Designing a minibinder against a head decoration protein

The target was a head decoration protein, a kind of protein that sits on the outside of bacteriophage capsids. Its site combined an N-terminal strand and the loop after it with a largely nonpolar surface and a nearby pair of asparagines. All structures and outcomes described here are model-based predictions, and none has been tested experimentally.

Target sequence: MIFSKTSVSGTVEILAADEFTAIPILVDETSAVKAGTPMTSAGKKIAATSFATAAGMLLYDVDPTVNPNGALLVQGVVDKKKAQAHSGVTLDTTFAVPGIILRDNIGVNE

Starting binder, 89 residues: SRIRIYQSGKGSLILLQLPDPATGKLRTVLISVNLEELDDGEEFRAELDIHVPSSLSPEDFERWYDAAFDEIERHEDEIDAFFRAYLAQ

The binder's fourth strand began paired with the target's N-terminal strand, while its helix covered target Met1, Phe3 and Lys5. Its other strands lay across target Phe20, Pro24, Leu59 and Tyr60. Every substitution below is in the binder, and each design was made from, and compared with, the best design so far.

The first design was Arg45Ala/Ile50Val, both in the fourth strand. Arg45 had grazed target Ile2 and Ser4, and Ile50 had paired backbones with target Ser9. The modeled complex suggested that binding was about the same. Val50 lost that pairing and only brushed target Ser7 and Val8, while Ala45 still grazed Ile2. Neither original side chain seemed essential, and the starting design was kept.

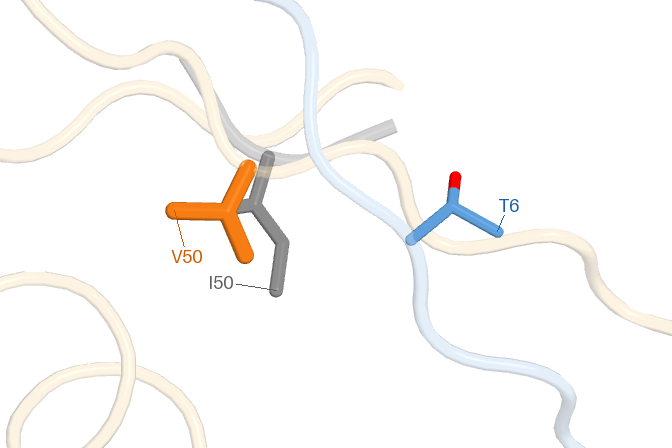
Ile50Val near target Thr6, with the old side chain gray, the new one orange and target residues blue. These views use one predicted model apiece and draw its polar contacts as dashes; the text goes by what most predictions agree on, which may be fewer bonds.

Next came Leu48Ile/Pro53Val. Leu48 had packed against target Phe3 and paired with the backbone of Ser4 and Thr6, while Pro53, in the following loop, lay lightly against target Thr11 and Glu13. With these substitutions, predicted binding persisted essentially unchanged. Ile48 kept the pairing but left Phe3, and Val53 reached target Leu59. Gain and loss may have offset each other, and neither substitution was kept.

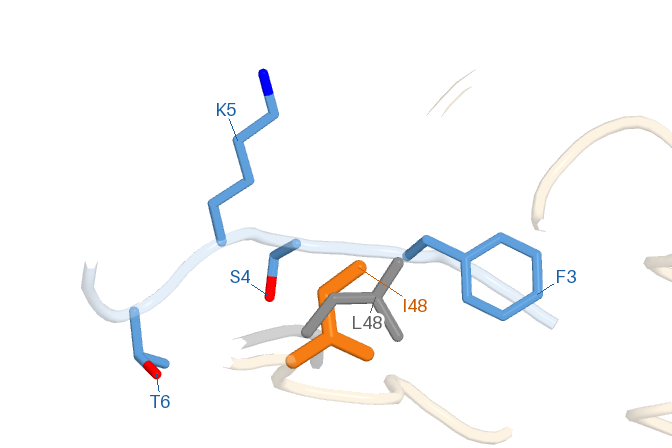
Leu48Ile beside target Phe3, Ser4, Lys5 and Thr6.

Arg45Met/His51Asn replaced the lightly engaged arginine and a histidine that had rested on target Ser9, Thr11 and Tyr60. The predicted effect was to reduce binding. The binder could not be placed reliably, so there were no new contacts to interpret. Since position 45 had tolerated alanine, loss of the ring at 51 was the likelier cause, though methionine could not be excluded. The variant was dropped.

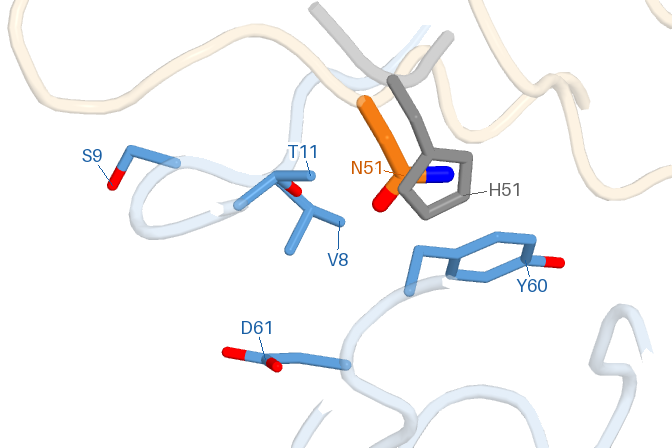
His51Asn among target Val8, Ser9, Thr11, Tyr60 and Asp61.

Leu30Val/Asn34Gln/Asp66Lys altered the third strand and the helix. Leu30 had covered target Phe20, Leu59 and Tyr60, Asn34 had hydrogen-bonded to target Asn69, and Asp66 had no lasting contact. Modeling suggested little change in binding. Val30 still met both aromatic rings, Gln34 bonded to target Asn67 instead, and Lys66 remained unengaged. A smaller branched hydrocarbon apparently sufficed at 30, but the starting design stayed.

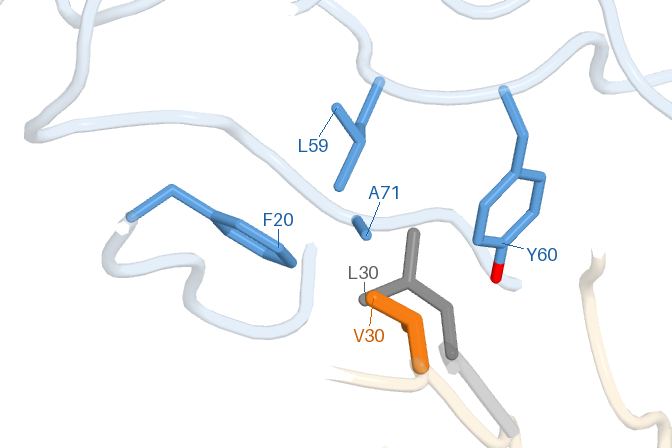
Leu30Val facing target Phe20, Leu59, Tyr60 and Ala71.

Glu47Met/Glu76Phe removed acidic side chains that had lain against target Thr6 and Phe3, respectively. The hold on the target was expected to stay much as it was. Met47 still touched Thr6 and Phe76 spanned target Met1 and Phe3, but binder Ile79 left Phe3 for Met1, and binder Phe83 lost Met1. Packing seemed merely redistributed, and the pair was not kept.

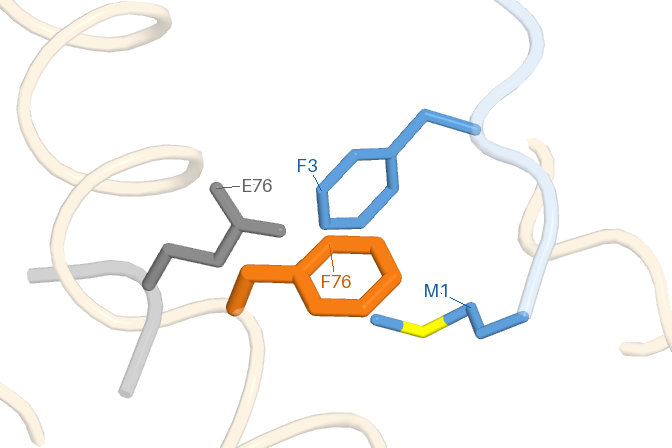
Glu76Phe beside target Met1 and Phe3.

His51Tyr/Pro53Ile/Arg84Phe changed the histidine on target Ser9, Thr11 and Tyr60, the proline near Thr11 and Glu13, and a helix arginine that skimmed target Met1. This did essentially nothing to predicted binding. Tyr51 met target Val8 and Tyr60, consistent with a ring suiting that position. Ile53 reached target Leu15 and Phe20, but binder Leu15 lost Phe20, and Phe84 found no stable partner. None was carried forward.

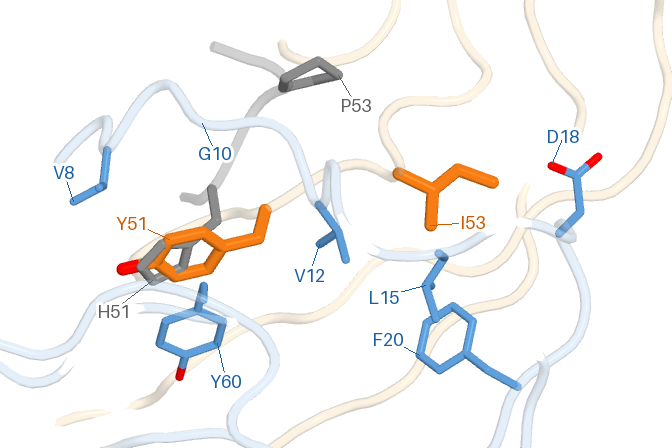
His51Tyr and Pro53Ile with target Val8, Leu15, Phe20, Tyr60 and their neighbors.

Ala46Ile/Leu48Asn/Ile79Thr changed residues that had all packed against target Phe3, with Ala46 also touching Met1 and both strand residues pairing with the target backbone. The model suggested looser binding and gave no trustworthy arrangement of the complex. Polar groups at 48 and 79 may have suited the phenyl ring poorly, or isoleucine may have crowded position 46. The design was discarded.

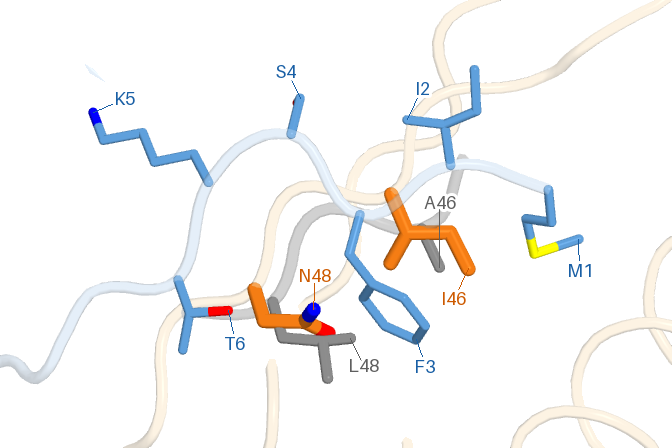
Ala46Ile and Leu48Asn along target Met1 to Thr6.

Glu76Val/Asp80Ser altered the helix, where Glu76 had touched target Phe3 and Asp80 had packed against Met1 and hydrogen-bonded to its backbone. Binding was predicted to hold roughly steady. Val76 stayed on Phe3, whereas Ser80 lost the hydrogen bond. New bonds from binder Ser12 and Ser32 to target Asn69 and Asn67 may have compensated. The starting design remained the best so far.

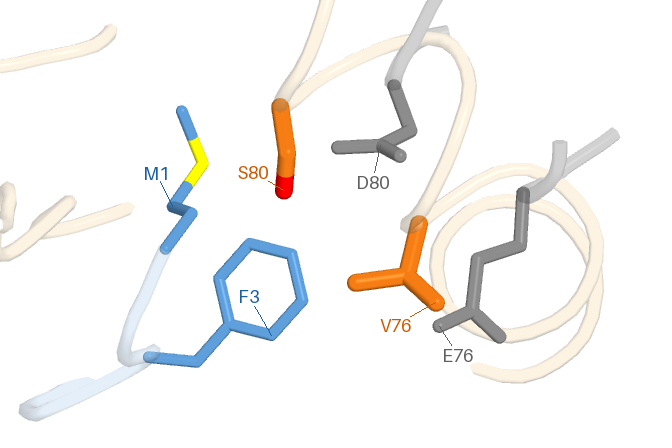
Asp80Ser and Glu76Val beside target Met1 and Phe3.

Pro53Leu/Ser54Arg changed the loop. Pro53 had only skimmed the target, while Ser54 had packed against target Gly10 and Thr11 and hydrogen-bonded to the Thr11 backbone. The predicted effect was a large improvement in binding. Leu53 covered both target Phe20 and Leu59, Arg54 made only glancing contacts, and the backbone of binder Ser55 bonded to target Glu13. Leucine may have fitted this nonpolar patch better than valine or isoleucine, which each reached only one of Phe20 and Leu59, but its effect was not separated from the arginine's. This became the best design so far.

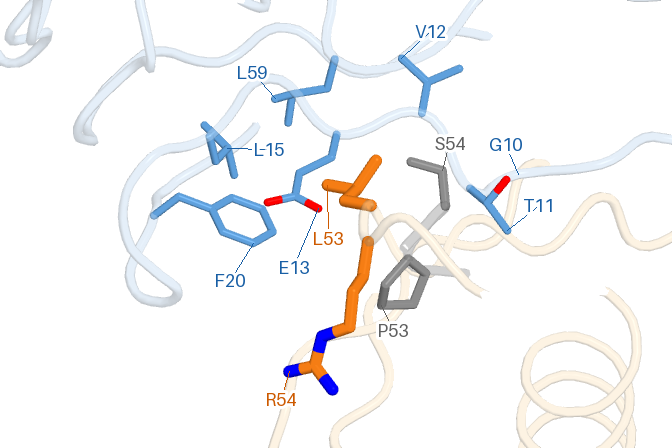
Pro53Leu and Ser54Arg near target Thr11, Glu13, Phe20 and Leu59, with the old binder laid onto the new pose.

In Tyr6Met/Phe44Leu/Asp80Glu, the first-strand tyrosine had rested on target Pro24, and Phe44 and Asp80 had both packed against target Met1. The modeled complex suggested tighter binding. Met6 reached target Ile23 as well as Pro24, Leu44 and Glu80 preserved their predecessors' contacts, and binder Asp49 gained a hydrogen bond to target Asn67. Flexible methionine may have followed the nonpolar surface more closely, though credit could not be divided. All three were carried forward.

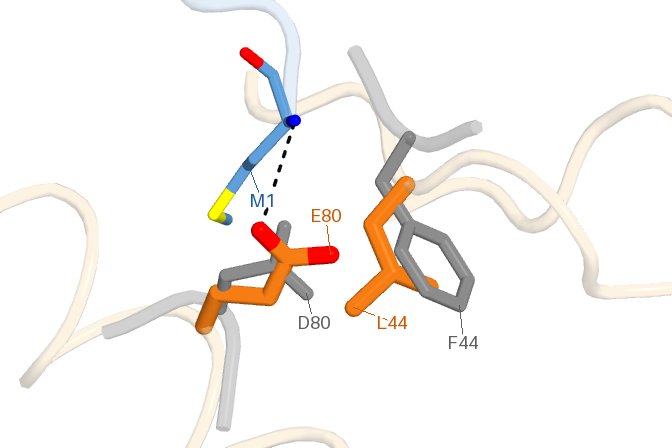
Phe44Leu and Asp80Glu around target Met1.

Lys10Arg/Val33Phe replaced a loop lysine lying on target Leu26 and a valine whose backbone bonded to target Asn69. Binding was expected to remain about level. Phe33 reached target Phe3 and added a backbone bond to Asn67, but Arg10 only brushed Leu26, and binder Ser32 and Asn34 lost contacts with the target asparagines. This looked like an even trade and was not adopted.

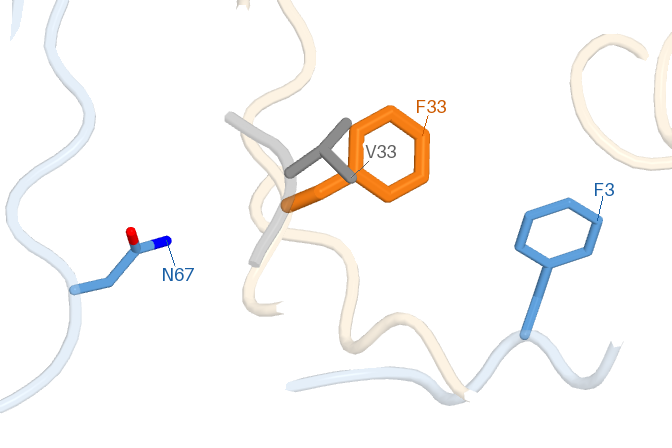
Val33Phe with target Phe3 and Asn67.

Leu30Met/Ile50Phe/Leu53Ala changed both leucines on target Phe20, Leu59 and Tyr60, plus an isoleucine that now just grazed target Val8 and Gly10. The predicted result was a large reduction in binding. Met30 kept its partners and Phe50 packed against target Thr6 and Val8, but Ala53 no longer reached the nonpolar patch. Uncovering that patch was a plausible cause, although the other substitutions may have contributed. The design was dropped.

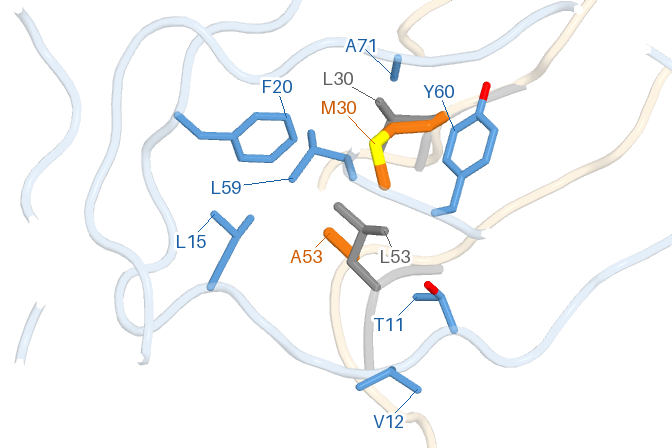
Leu53Ala and Leu30Met near target Leu15, Phe20, Leu59 and Tyr60.

Leu30Arg/Arg54Gln/Glu76Asp changed the leucine on that same patch, the arginine skimming target Thr11 to Glu13, and the glutamate now touching target Met1 and Phe3. Modeling suggested much looser binding. Arg30 formed a salt bridge with target Glu13 but left Phe20, Gln54 paired backbones with Thr11, and the shorter Asp76 lost Met1. The new polar contacts probably could not repay putting a charge on a nonpolar surface. Nothing was kept.

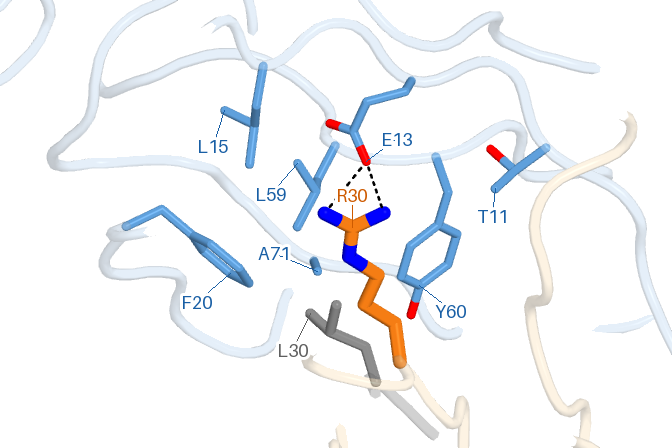
Leu30Arg with target Glu13, Phe20, Leu59, Tyr60 and their neighbors.

In Ser32Thr/Val52Asn, the serine had packed against target Tyr60 and Asn69 and bonded to Asn67, while the loop valine had paired backbones with target Gly10. With this change, binding was expected to weaken. Thr32 bonded to Tyr60 instead, the Asn52 backbone bonded to target Thr11, and binder Ser12 lost Asn69. Either substitution might have nudged the binder away from the target asparagines. The pair was discarded.

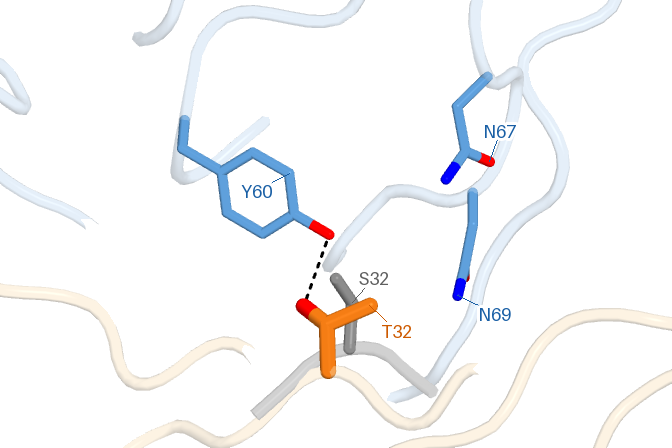
Ser32Thr among target Tyr60, Asn67 and Asn69.

Leu30Lys/Glu43Ile/Leu48Ala replaced the leucine over target Phe20, Leu59 and Tyr60 and the leucine on target Phe3. It also removed a glutamate that had packed against target Met1 and Ile2 and bonded to the Met1 backbone. Predicted binding fell sharply, and no dependable complex emerged. A charge at 30 and lost hydrocarbon at 48 echoed earlier setbacks, but individual effects could not be separated. The variant was not kept.

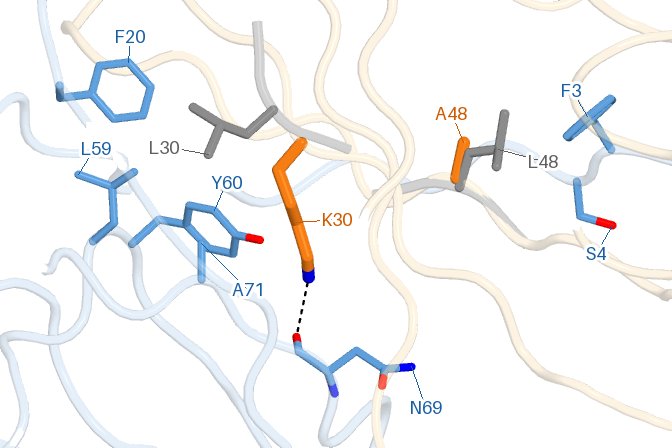
Leu48Ala and Leu30Lys with target Phe3, Phe20, Leu59, Tyr60 and nearby residues.

Met6Gln/Glu43Phe/Ile50Met changed the methionine on target Ile23 and Pro24, the glutamate at target Met1 and Ile2, and the isoleucine near target Val8 and Gly10. The modeled complex suggested far looser binding. Gln6 lost Ile23, Phe43 had no persistent contact, and Met50 paired backbones with Gly10. Losing the glutamate's hold on the target's N-terminus and some nonpolar packing at 6 probably outweighed that pairing. The design was dropped.

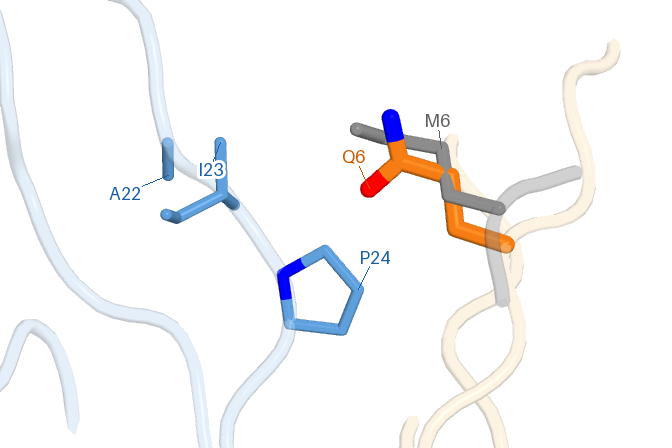
Met6Gln beside target Ala22, Ile23 and Pro24.

In Lys10Gly/Gly11Ala/Asp49Glu, Lys10 had lain on target Leu26, Gly11 had grazed target Pro24, Leu26 and Asn69, and Asp49 had bonded to target Thr6 and Asn67. With these substitutions, binding was expected to strengthen. Gly10 made only light contact, but Ala11 packed against target Pro24, Ile25 and Leu26. Glu49 kept the Asn67 bond and packed against target Val8 and Asn67. The added methyl group and longer acid may both have filled gaps, and all three substitutions were kept.

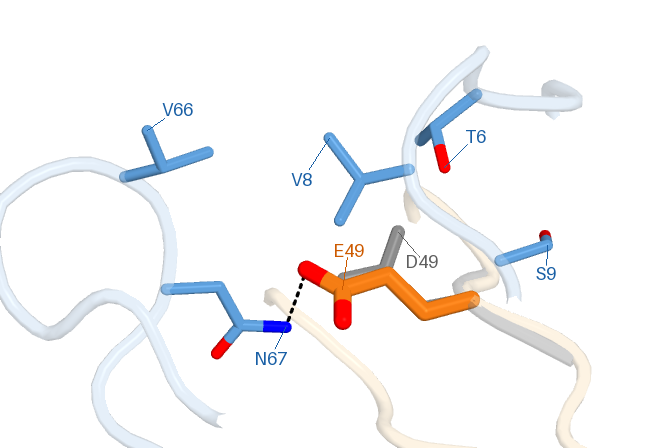
Asp49Glu among target Thr6, Val8, Ser9, Val66 and Asn67.

That design was the best overall, with predicted binding far better than at the start and a confidently modeled interface. It carried Tyr6Met/Lys10Gly/Gly11Ala/Phe44Leu/Asp49Glu/Pro53Leu/Ser54Arg/Asp80Glu.

Final binder: SRIRIMQSGGASLILLQLPDPATGKLRTVLISVNLEELDDGEELRAELEIHVLRSLSPEDFERWYDAAFDEIERHEDEIEAFFRAYLAQ

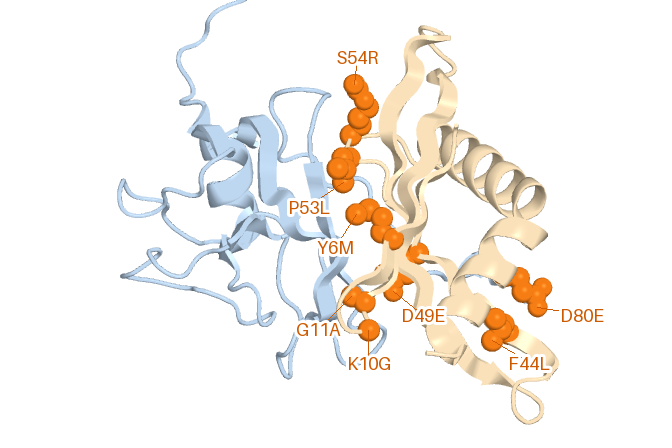
The whole final complex, with the target pale blue, the binder pale orange and side chains that differ from the start as orange spheres.

The predictions favored a binder that paired backbones with the target's N-terminal strand through positions 44, 46 and 48, and with the following loop through 50, 52 and 55. Around target Met1 and Phe3, they favored alanine at 46, leucine or isoleucine at 48, nonpolar helix residues at 69, 72, 79 and 83, and glutamates at 43 and 80 bonding to the Met1 backbone, although the bond from 80 appeared dispensable. Target Phe20, Leu59 and Tyr60 were best served by leucines at 30 and 53 and a ring at 51, and target Ile23 to Leu26 by methionine at 6 and alanine at 11. Serine at 32 and glutamate at 49 supplied hydrogen bonds to target Asn67.

The predictions disfavored designs with a positive charge at 30, a nonpolar residue at 43, a small or polar one at 48, phenylalanine or methionine at 50, or alanine at 53. Because substitutions always came in groups, these preferences are inferences. Added hydrophobic bulk often just traded one contact for another, and the favored designs extended nonpolar packing while preserving the strand pairing.